A glutamate at the end of a helix marked the middle of the site examined on the target, a YhcH/YjgK/YiaL family protein from Hymenobacteraceae. The binder was an antibody Fv, with its heavy chain (HC) and light chain (LC) each numbered sequentially. All structures and changes in binding were computed from modelled interfaces, and none was measured.

The target sequence was: MILDKLANAHRYTCLHPLFEQAFQYLQETDLATEPNGVHEINGKQLFAIVSEGKGVSKQEAKLEVHRKYIDIQFVISGTDHMGWKDLAMCSVPNDPYTEERDAAFFPDKTDNWFNVPAGSFTIFYPDDAHAAMITEEVVRKVVLKIAVK

The starting design was: VH: EVQLQESGPSLVKPSQTLSLTCSVTGDSITSKSLSWIRKFPGNKLEYMGYILIYGKAYYHPSLKSRISITRDTSKNQYYLQLNSVTTEDTATYYCARGLQAYWGQGTSVTVSS VL: DIVLTQSPATLSVTPGDSVSLSCRASQSVGQNLHWYQQKSHESPRLLIKYAKNLQSGIPSRFSGSGSGTDFTLSINSVETEDFGMYFCQQTFSSSRTFGGGTKLEIK

The predicted pose of the binder on its target:
């Protein structure tokens, strides 16, 4: 997993052919006024999910993974409190993977928590189990979905 | 509120370098990308190139050998440099912020001997 | 280079008419197509981004549709302030090309 600020995104553009386009979207879009919902950038290979709302408690948090997509999660306003765990250290999922949602959920807990302030992003690969929106404040954010293949 | 203003010479001789400045007020230039676009006589628009918040620039392939887009974050300014100009570079030049939501007023440049 | 072909080149209408302006790309650009209006002696104004997303402050009589290679800007009940040049732009490739424009004029 990666945590950095948008000004440093050039460090990571070599990691995937579509990362450059993903970071360009973040730098060129007026994200404060972008409508909530799904925005295709390169068809199903690269799309953005813009959302705004309150999160859940730490007790309610669930670790999740995705198989088809890498997540770049960028915070527009507020602070997102996120958790991370190596998928290899997770137990059997209690909510198994489905193709339809591209997700599985795990009962496991993690000791790896961090704050992601406005202007910063995380990158989660398929083997990065993660929890996000562990917050009582309103957070506005973008989740960029980048096809693994 | 964000405002952009182009400045530079209105007349340039063939084979010289055209140099333009885009001054930005109301926000830091480190928060969004900037584009240079020109409009030819006859109402044709050409996207010249853009520069990202970390300073990487991209250029239209037809201009790549003679164009440079740079910035000075301490002055909150962007710069366009176009080398070896010809009369075909006569146009109105615009800077535009982000995915072109904010445009400068434009500056008219004539290339003539 | 991705070529954008706009049609018609000129469209003459009476205020109150509803119109559609076409933009065709030489290859797929997904939804990376944007529409601009430029009136005489003004800078271009962004109307529609990502094919169909209305820019803040633009009247709801403007709408966009399409994906891939075929795109449409629609104006429902044209007003006198709407005439001028209309341009499409693709941002799928780094060349970020514009179309040749459609002139909307009063009949």
């Amino acid at each position: 997993m990666i945590l950095d600020k948008l000004a440093n995104a050039h460090r990571y553009t070599c990691l995937h052919p579509l990362f450059e386009q993903a970071f360009q979207y973040l730098q060129e879009t007026d994200l404060a006024t972008e409508p909530n919902g799904v925005h295709e950038i390169n068809g199903k290979q690269l799309f953005a999910i813009v959302s705004e709302g309150k999160g859940v408690s730490k007790q309610e948090a669930k670790l999740e993974v995705h198989r088809k997509y890498i997540d770049i999660q960028f915070v527009i306003s507020g602070t997102d409190h996120m958790g991370w765990k190596d998928l290899a250290m997770c137990s059997v999922p209690n909510d198994p993977y489905t193709e339809e949602r591209d997700a599985a959920f795990f009962p496991d807990k993690t000791d790896n928590w961090f704050n992601v302030p406005a202007g910063s992003f995380t990158i989660f690969y398929p083997d990065d189990a993660h929890a996000a929106m562990i917050t009582e404040e309103v957070v506005r954010k973008v989740v960029l979905k980048i096809a693994v293949k | 509120e964000v405002q952009l203003q182009e400045s530079g010479p209105s007349l340039v001789k063939p084979s010289q370098t055209l140099s333009l400045t885009c001054s930005v007020t109301g926000d830091s230039i480190t928060s969004k990308s900037l584009s240079w676009i020109r409009k030819f006589p006859g109402n044709k628009l050409e996207y010249m190139g853009y520069i990202l918040i970390y300073g990487k620039a991209y250029y239209h392939p037809s201009l790549k050998s003679r164009i440079s887009i740079t910035r000075d974050t301490s002055k909150n300014q962007y710069y366009l440099q176009l080398n070896s100009v010809t009369t075909e570079d006569t146009a109105t030049y615009y800077c535009a912020r982000g995915l072109q939501a904010y445009w400068g007023q434009g500056t008219s440049v004539t290339v003539s001997s | 280079d991705i070529v954008l072909t706009q049609s018609p080149a000129t469209l003459s209408v009476t205020p109150g008419d509803s119109v559609s302006l076409s933009c065709r790309a030489s290859q797929s650009v997904g939804q990376n197509l944007h529409w601009y209006q430029q009136k005489s002696h003004e800078s271009p104004r962004l109307l529609i981004k990502y094919a169909k997303n209305l820019q803040s402050g633009i009247p709801s009589r403007f709408s966009g549709s399409g994906s891939g290679t075929d795109f449409t800007l629609s104006i429902n009940s044209v007003e006198t302030e709407d005439f001028g040049m209309y341009f499409c732009q693709q941002t799928f490739s780094s060349s970020r090309t514009f179309g040749g424009g459609t002139k909307l004029e009063i009949k």

That glutamate, E28, initially formed a salt bridge with LC R96 and a backbone hydrogen bond with HC L99. The HC also reached target L6, A7 and H10, while the LC extended to E34, H39 and E40. Each trial was built on and compared with the baseline, the best design up to that point.

The first trial changed L to Y at HC position 52, in CDR-H2, where the leucine lay against target Q24 and Q27. The variant's predicted grip on the target was far looser than before. No reliable complex emerged, perhaps because the larger, rigid ring could not fit against the helix, and the leucine stayed.

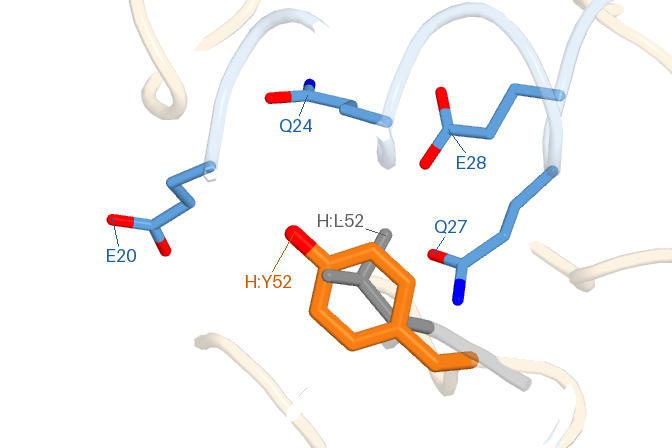
L to Y at HC position 52 near target Q24 and Q27, with the old side chain gray, the new one orange and target residues blue. Dashes in these pictures mark polar contacts in a single prediction; the description keeps to bonds found in a majority of the models.

The second trial changed Y to D at HC position 54, whose ring rested on target H10. This substitution was predicted to favor binding and entered the baseline. The aspartate touched both A7 and H10 of the target, although HC K32 lost its contact with Q27. A short acidic side chain plausibly suited the histidine, which can donate a hydrogen bond and sometimes carries a positive charge.

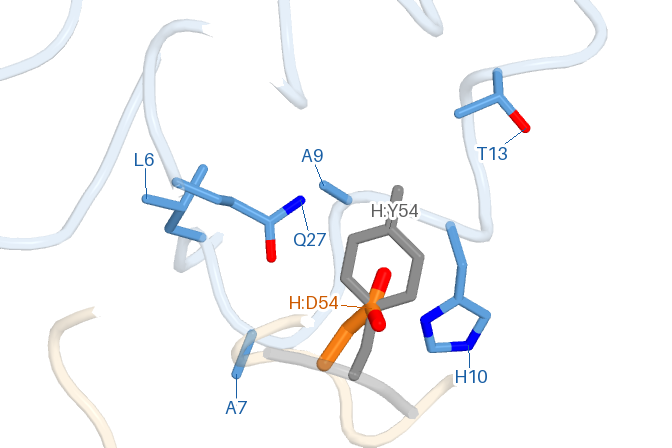
Y to D at HC position 54, with target A7 and H10.

The third trial changed D to L at the same position, replacing the aspartate beside target A7 and H10. It was expected to weaken binding severely and was discarded. The model could not place the variant with confidence. Leucine offers the histidine no polar partner, which suggested that nonpolar contact alone was insufficient here.

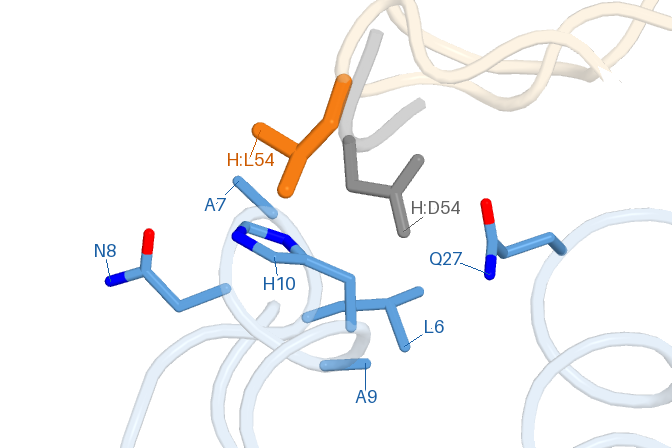
D to L at HC position 54, with target A7 and H10.

The fourth trial changed Y to F at LC position 50, a CDR-L2 residue lying against target Y25 and I41. The computed grip was about as tight as before, so the baseline stood. Phenylalanine kept the Y25 contact but not that with I41, while HC L52 reached target E28 and HC D54 hydrogen-bonded to the backbone of H10. The tyrosine hydroxyl appeared dispensable.

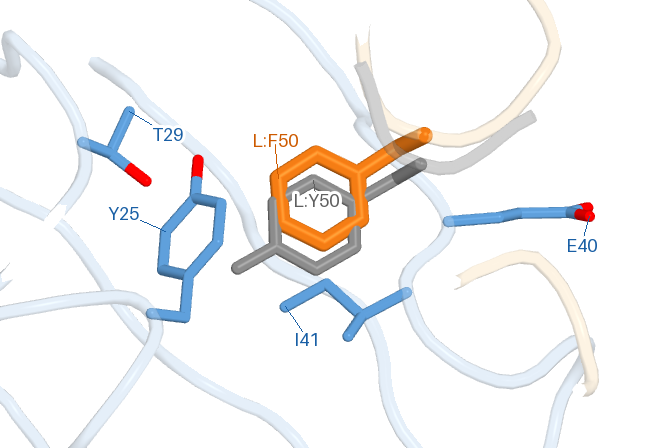
Y to F at LC position 50, with target Y25 and I41.

The fifth trial changed R to E at LC position 96, in CDR-L3, where the arginine hydrogen-bonded to target Q24 and paired with E28. In the model this strongly disfavored binding, and the arginine was retained. No credible arrangement was found, probably because the charge reversal replaced a salt bridge with two acids facing each other.

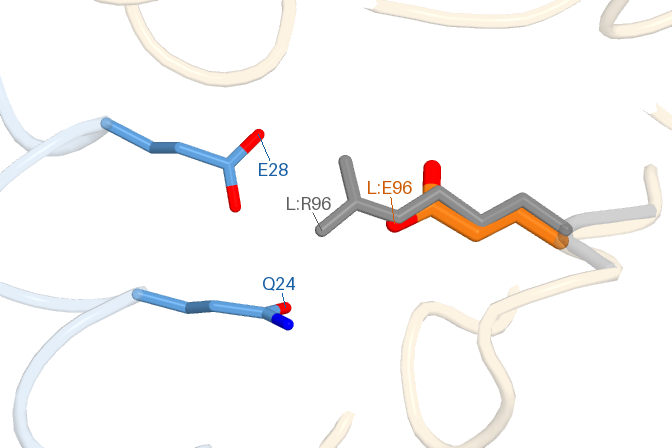
R to E at LC position 96, laid onto the earlier design's pose, with target Q24 and E28.

The sixth trial changed I to L at HC position 53, which touched target L6, A7 and Q27 and hydrogen-bonded to Q27 through its backbone. This was expected to improve binding and was carried forward. Leucine preserved those contacts, while HC K32 regained Q27, HC Y102 met target D30, and LC N53 bonded to the backbone of E40. Moving the branch point away from the backbone may have let the Fv settle more closely.

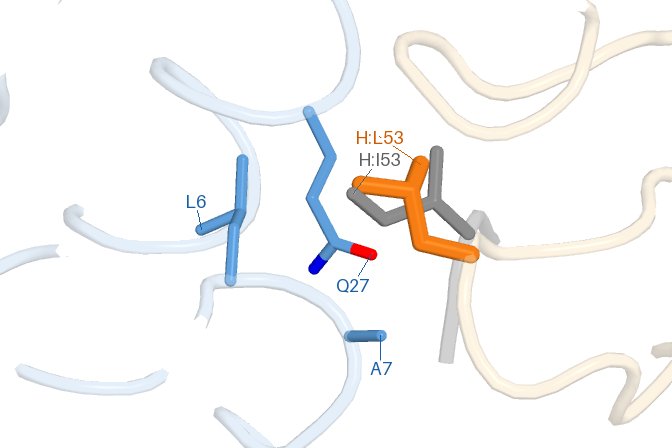
I to L at HC position 53, with target L6, A7 and Q27.

The seventh trial changed D to N at HC position 54, where the aspartate now both touched and hydrogen-bonded to target H10. The modelled grip was looser than before, and the aspartate stayed. Asparagine made the same contacts, so these did not explain the difference. Since the two residues are similar in shape, the negative charge was the likely advantage.

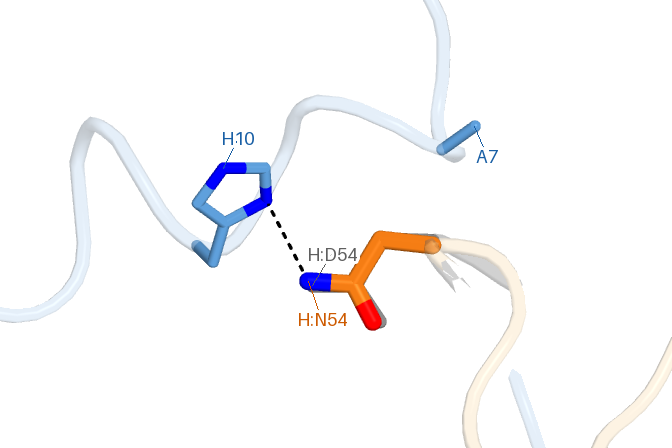
D to N at HC position 54, with target A7 and H10.

The eighth trial combined L to R at HC position 99 with K to Y at LC position 52. The leucine, in CDR-H3, lay against target E28 and shared a backbone hydrogen bond with it, while the lysine formed a salt bridge with E40. The pair was predicted to disfavor binding heavily and was rejected. No dependable complex resulted, and crowding near E28 could not be distinguished from loss of the E40 pairing as the cause.

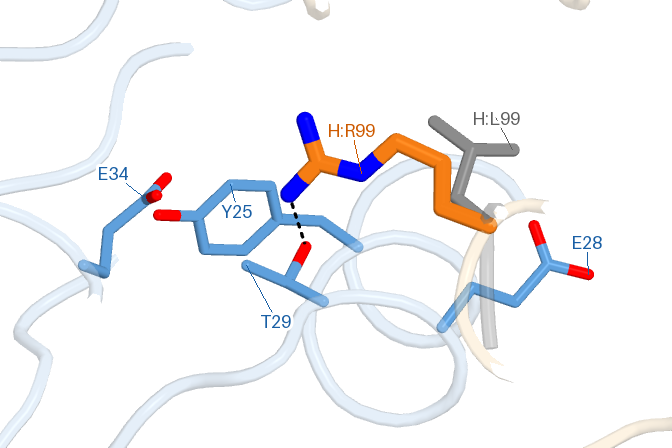
L to R at HC position 99, with target Y25, E28, T29 and E34.

The ninth trial changed Y to F at LC position 50, against target Y25 and I41, and N to P at LC position 53, which bonded to the backbone of E40. Together they were expected to weaken binding greatly, and neither was adopted. The placement of the Fv became uncertain. Because phenylalanine alone had been neutral on an earlier baseline, suspicion fell on proline, which cannot donate a hydrogen bond and constrains the loop.

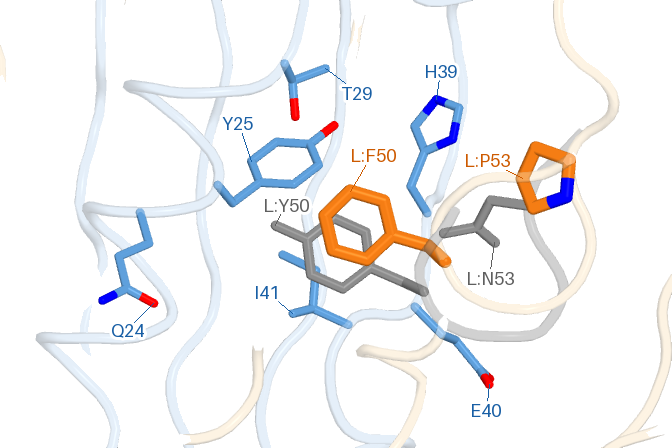
Y to F at LC position 50 and N to P at LC position 53, with target Y25, H39, E40 and I41.

The tenth trial changed Y to K at LC position 50 and R to K at LC position 96, altering the partners of target Y25 and I41 and of E28, respectively. The predicted grip was much looser, leaving the baseline unchanged. No trustworthy pose was obtained. Either a charge beside the hydrophobic residues or the loss of arginine's broad hydrogen-bonding group could have been responsible.

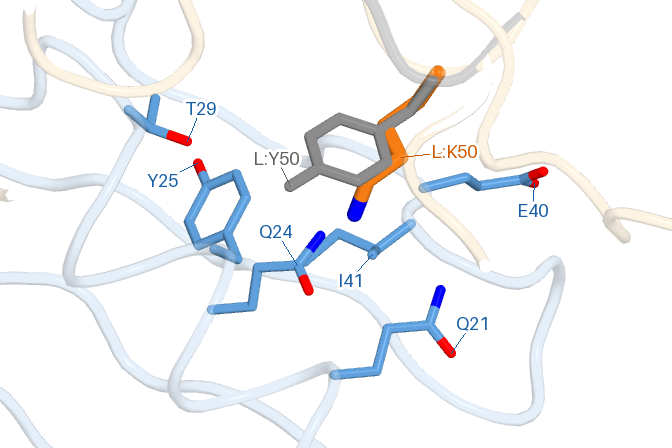
Y to K at LC position 50, laid onto the earlier design's pose, with target Y25 and I41.

The eleventh trial changed Y to D at HC position 102, which touched and hydrogen-bonded to target D30, and Y to L at LC position 50, beside Y25 and I41. The combination sharply disfavored binding in the calculation and was dropped. The model settled on no convincing complex. Repulsion from target D30 and loss of the aromatic ring at LC position 50 were both plausible causes.

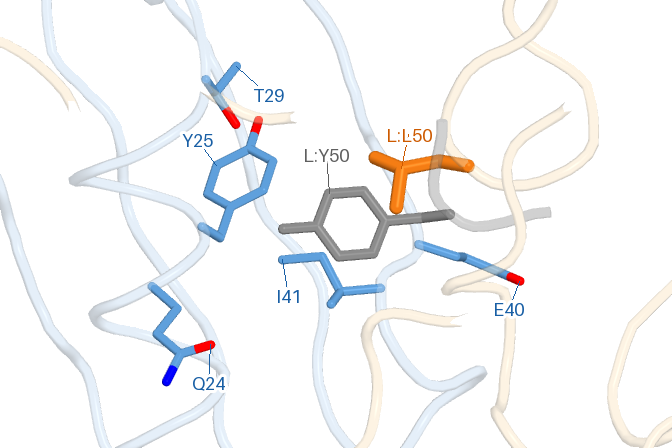
Y to L at LC position 50, with target Y25 and I41.

The twelfth trial changed N to D at LC position 53, whose amide bonded to the backbone of target E40. This was expected to weaken binding drastically, and the asparagine remained. The variant could not be positioned reliably. Aspartate lacks the amide's hydrogen-bond donor, and its charge was probably unwelcome near target E34 and E40.

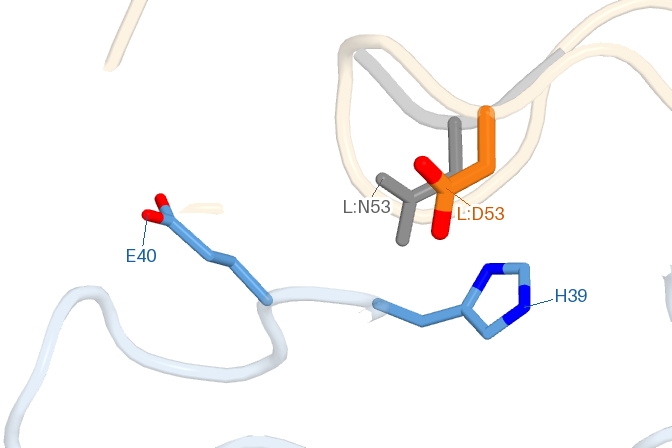
N to D at LC position 53, with target H39 and E40.

The thirteenth trial changed G to D at LC position 30, a CDR-L1 glycine with no persistent target contact. The computed grip was tighter than before, and the variant became the baseline. The aspartate lay against target N42, apparently extending the interface toward a neutral polar residue that glycine could not reach.

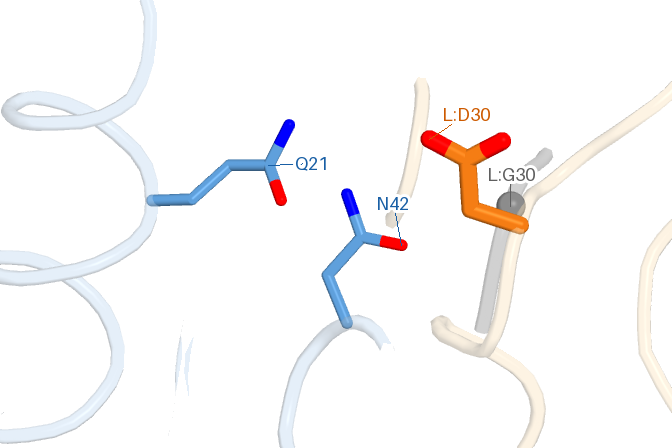
G to D at LC position 30, with target Q21 and N42.

The fourteenth trial changed Y to F at LC position 50, next to target Y25 and I41, and R to N at LC position 96, the salt-bridge partner of E28. The pair was predicted to disfavor binding strongly and was set aside. No well-defined complex formed in the model. Given the earlier tolerance of phenylalanine, the short, uncharged asparagine was the likelier cause.

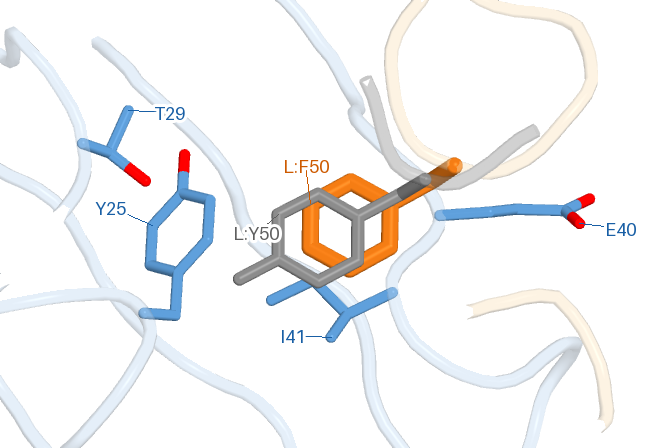
Y to F at LC position 50, laid onto the earlier design's pose, with target Y25 and I41.

The fifteenth trial changed S to T at HC position 33 and N to M at LC position 32. The serine, in CDR-H1, hydrogen-bonded to target E28 and, backbone to backbone, to Q27, while the asparagine only grazed Q21. The pair was expected to improve binding, and both were kept. Threonine preserved the bonds and added close contact with E28, and methionine lay along Q21 and Q24. LC D30 gained hydrogen bonds to Q21 and N42, and LC Q31 touched E40, although HC L53 lost its backbone bond to Q27. Fuller packing along the helix probably helped, but neither substitution could be credited separately.

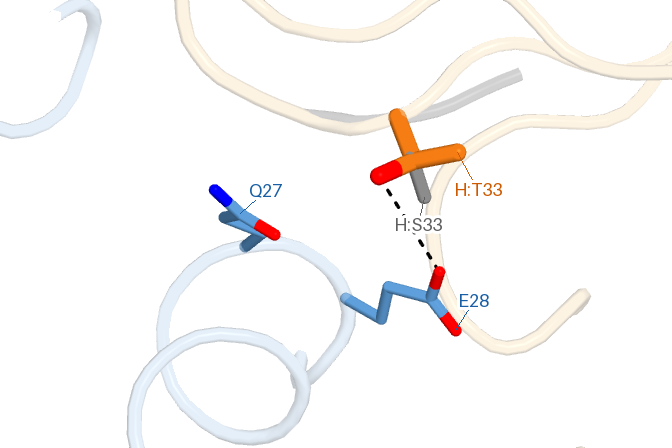
S to T at HC position 33, with target Q27 and E28.

The sixteenth trial changed Q to P at HC position 100, which had no lasting target contact, and Y to F at LC position 50, against Y25 and I41. The predicted grip was tighter, and both joined the baseline. Proline also stayed clear of the target, and phenylalanine kept both neighbors. LC K49 reached target T29, while HC L99 ceased to lie against E28. These contacts did not readily explain the gain; proline may have stiffened CDR-H3, but it was never tried alone.

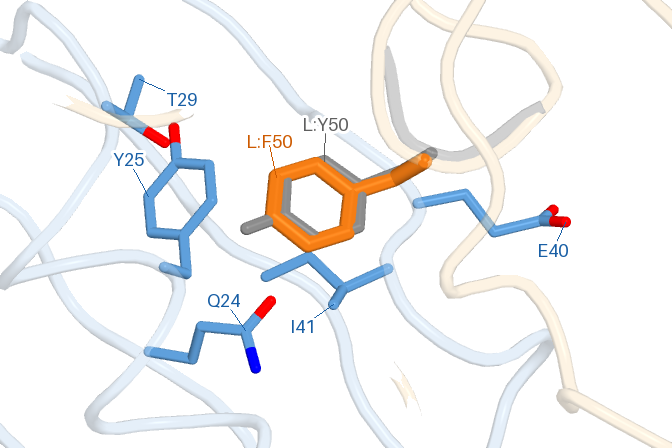
Y to F at LC position 50, with target Y25 and I41.

The seventeenth trial changed T to N at HC position 33, which bonded to target Q27 and E28, and N to R at LC position 53, which bonded to the backbone of E40. The pair disfavored binding in the model and was not retained. The new asparagine reproduced the threonine's contacts, while the arginine exchanged E40 for a salt bridge with E34 and a hydrogen bond to H39. HC K32 gained target T29, but LC K49 lost it, and HC D54 no longer lay against H10. The new bonds may not have offset the losses, although the responsible substitution remained unresolved.

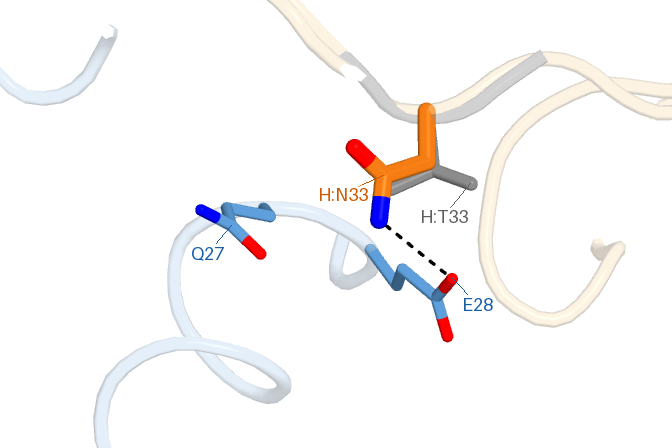
T to N at HC position 33, with target Q27 and E28.

The best design overall was that of the sixteenth trial, which had a confidently modelled interface and was predicted to bind far better than the start. It carried HC T33, L53, D54 and P100 with LC D30, M32 and F50.

Its sequence was: VH: EVQLQESGPSLVKPSQTLSLTCSVTGDSITSKTLSWIRKFPGNKLEYMGYILLDGKAYYHPSLKSRISITRDTSKNQYYLQLNSVTTEDTATYYCARGLPAYWGQGTSVTVSS VL: DIVLTQSPATLSVTPGDSVSLSCRASQSVDQMLHWYQQKSHESPRLLIKFAKNLQSGIPSRFSGSGSGTDFTLSINSVETEDFGMYFCQQTFSSSRTFGGGTKLEIK

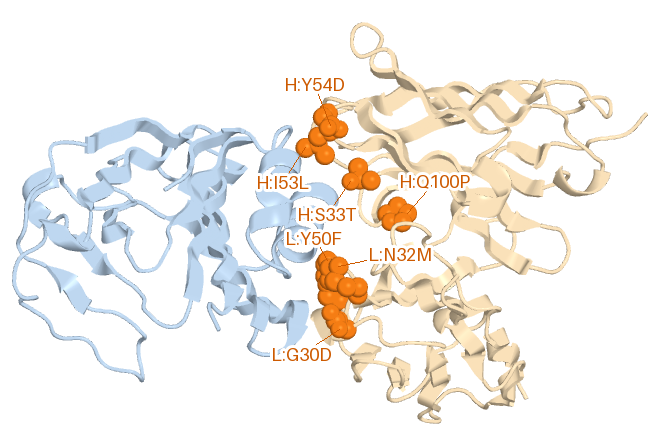
The whole final complex, with the target pale blue, the binder pale orange and side chains that differ from the start as orange spheres.

Taken together, the predictions favored a binder centered on target E28, with arginine at LC position 96 supplying the salt bridge, a small hydroxyl side chain at HC position 33, and backbone hydrogen bonds from HC positions 33 and 99 to Q27 and E28. They favored leucine at HC position 53 against L6 and A7, aspartate at HC position 54 beside H10, and an aromatic ring at LC position 50 against Y25 and I41. Near Q21 and N42 they preferred aspartate to glycine at LC position 30, with methionine at LC position 32 supported only as part of a pair. The acidic edge of the target was met by LC K49 at E34, LC K52 at E40, and the neutral amide of LC N53 at the E40 backbone. The predictions argued against acids at LC positions 53 and 96, tyrosine at HC position 52, and leucine or asparagine in place of HC D54.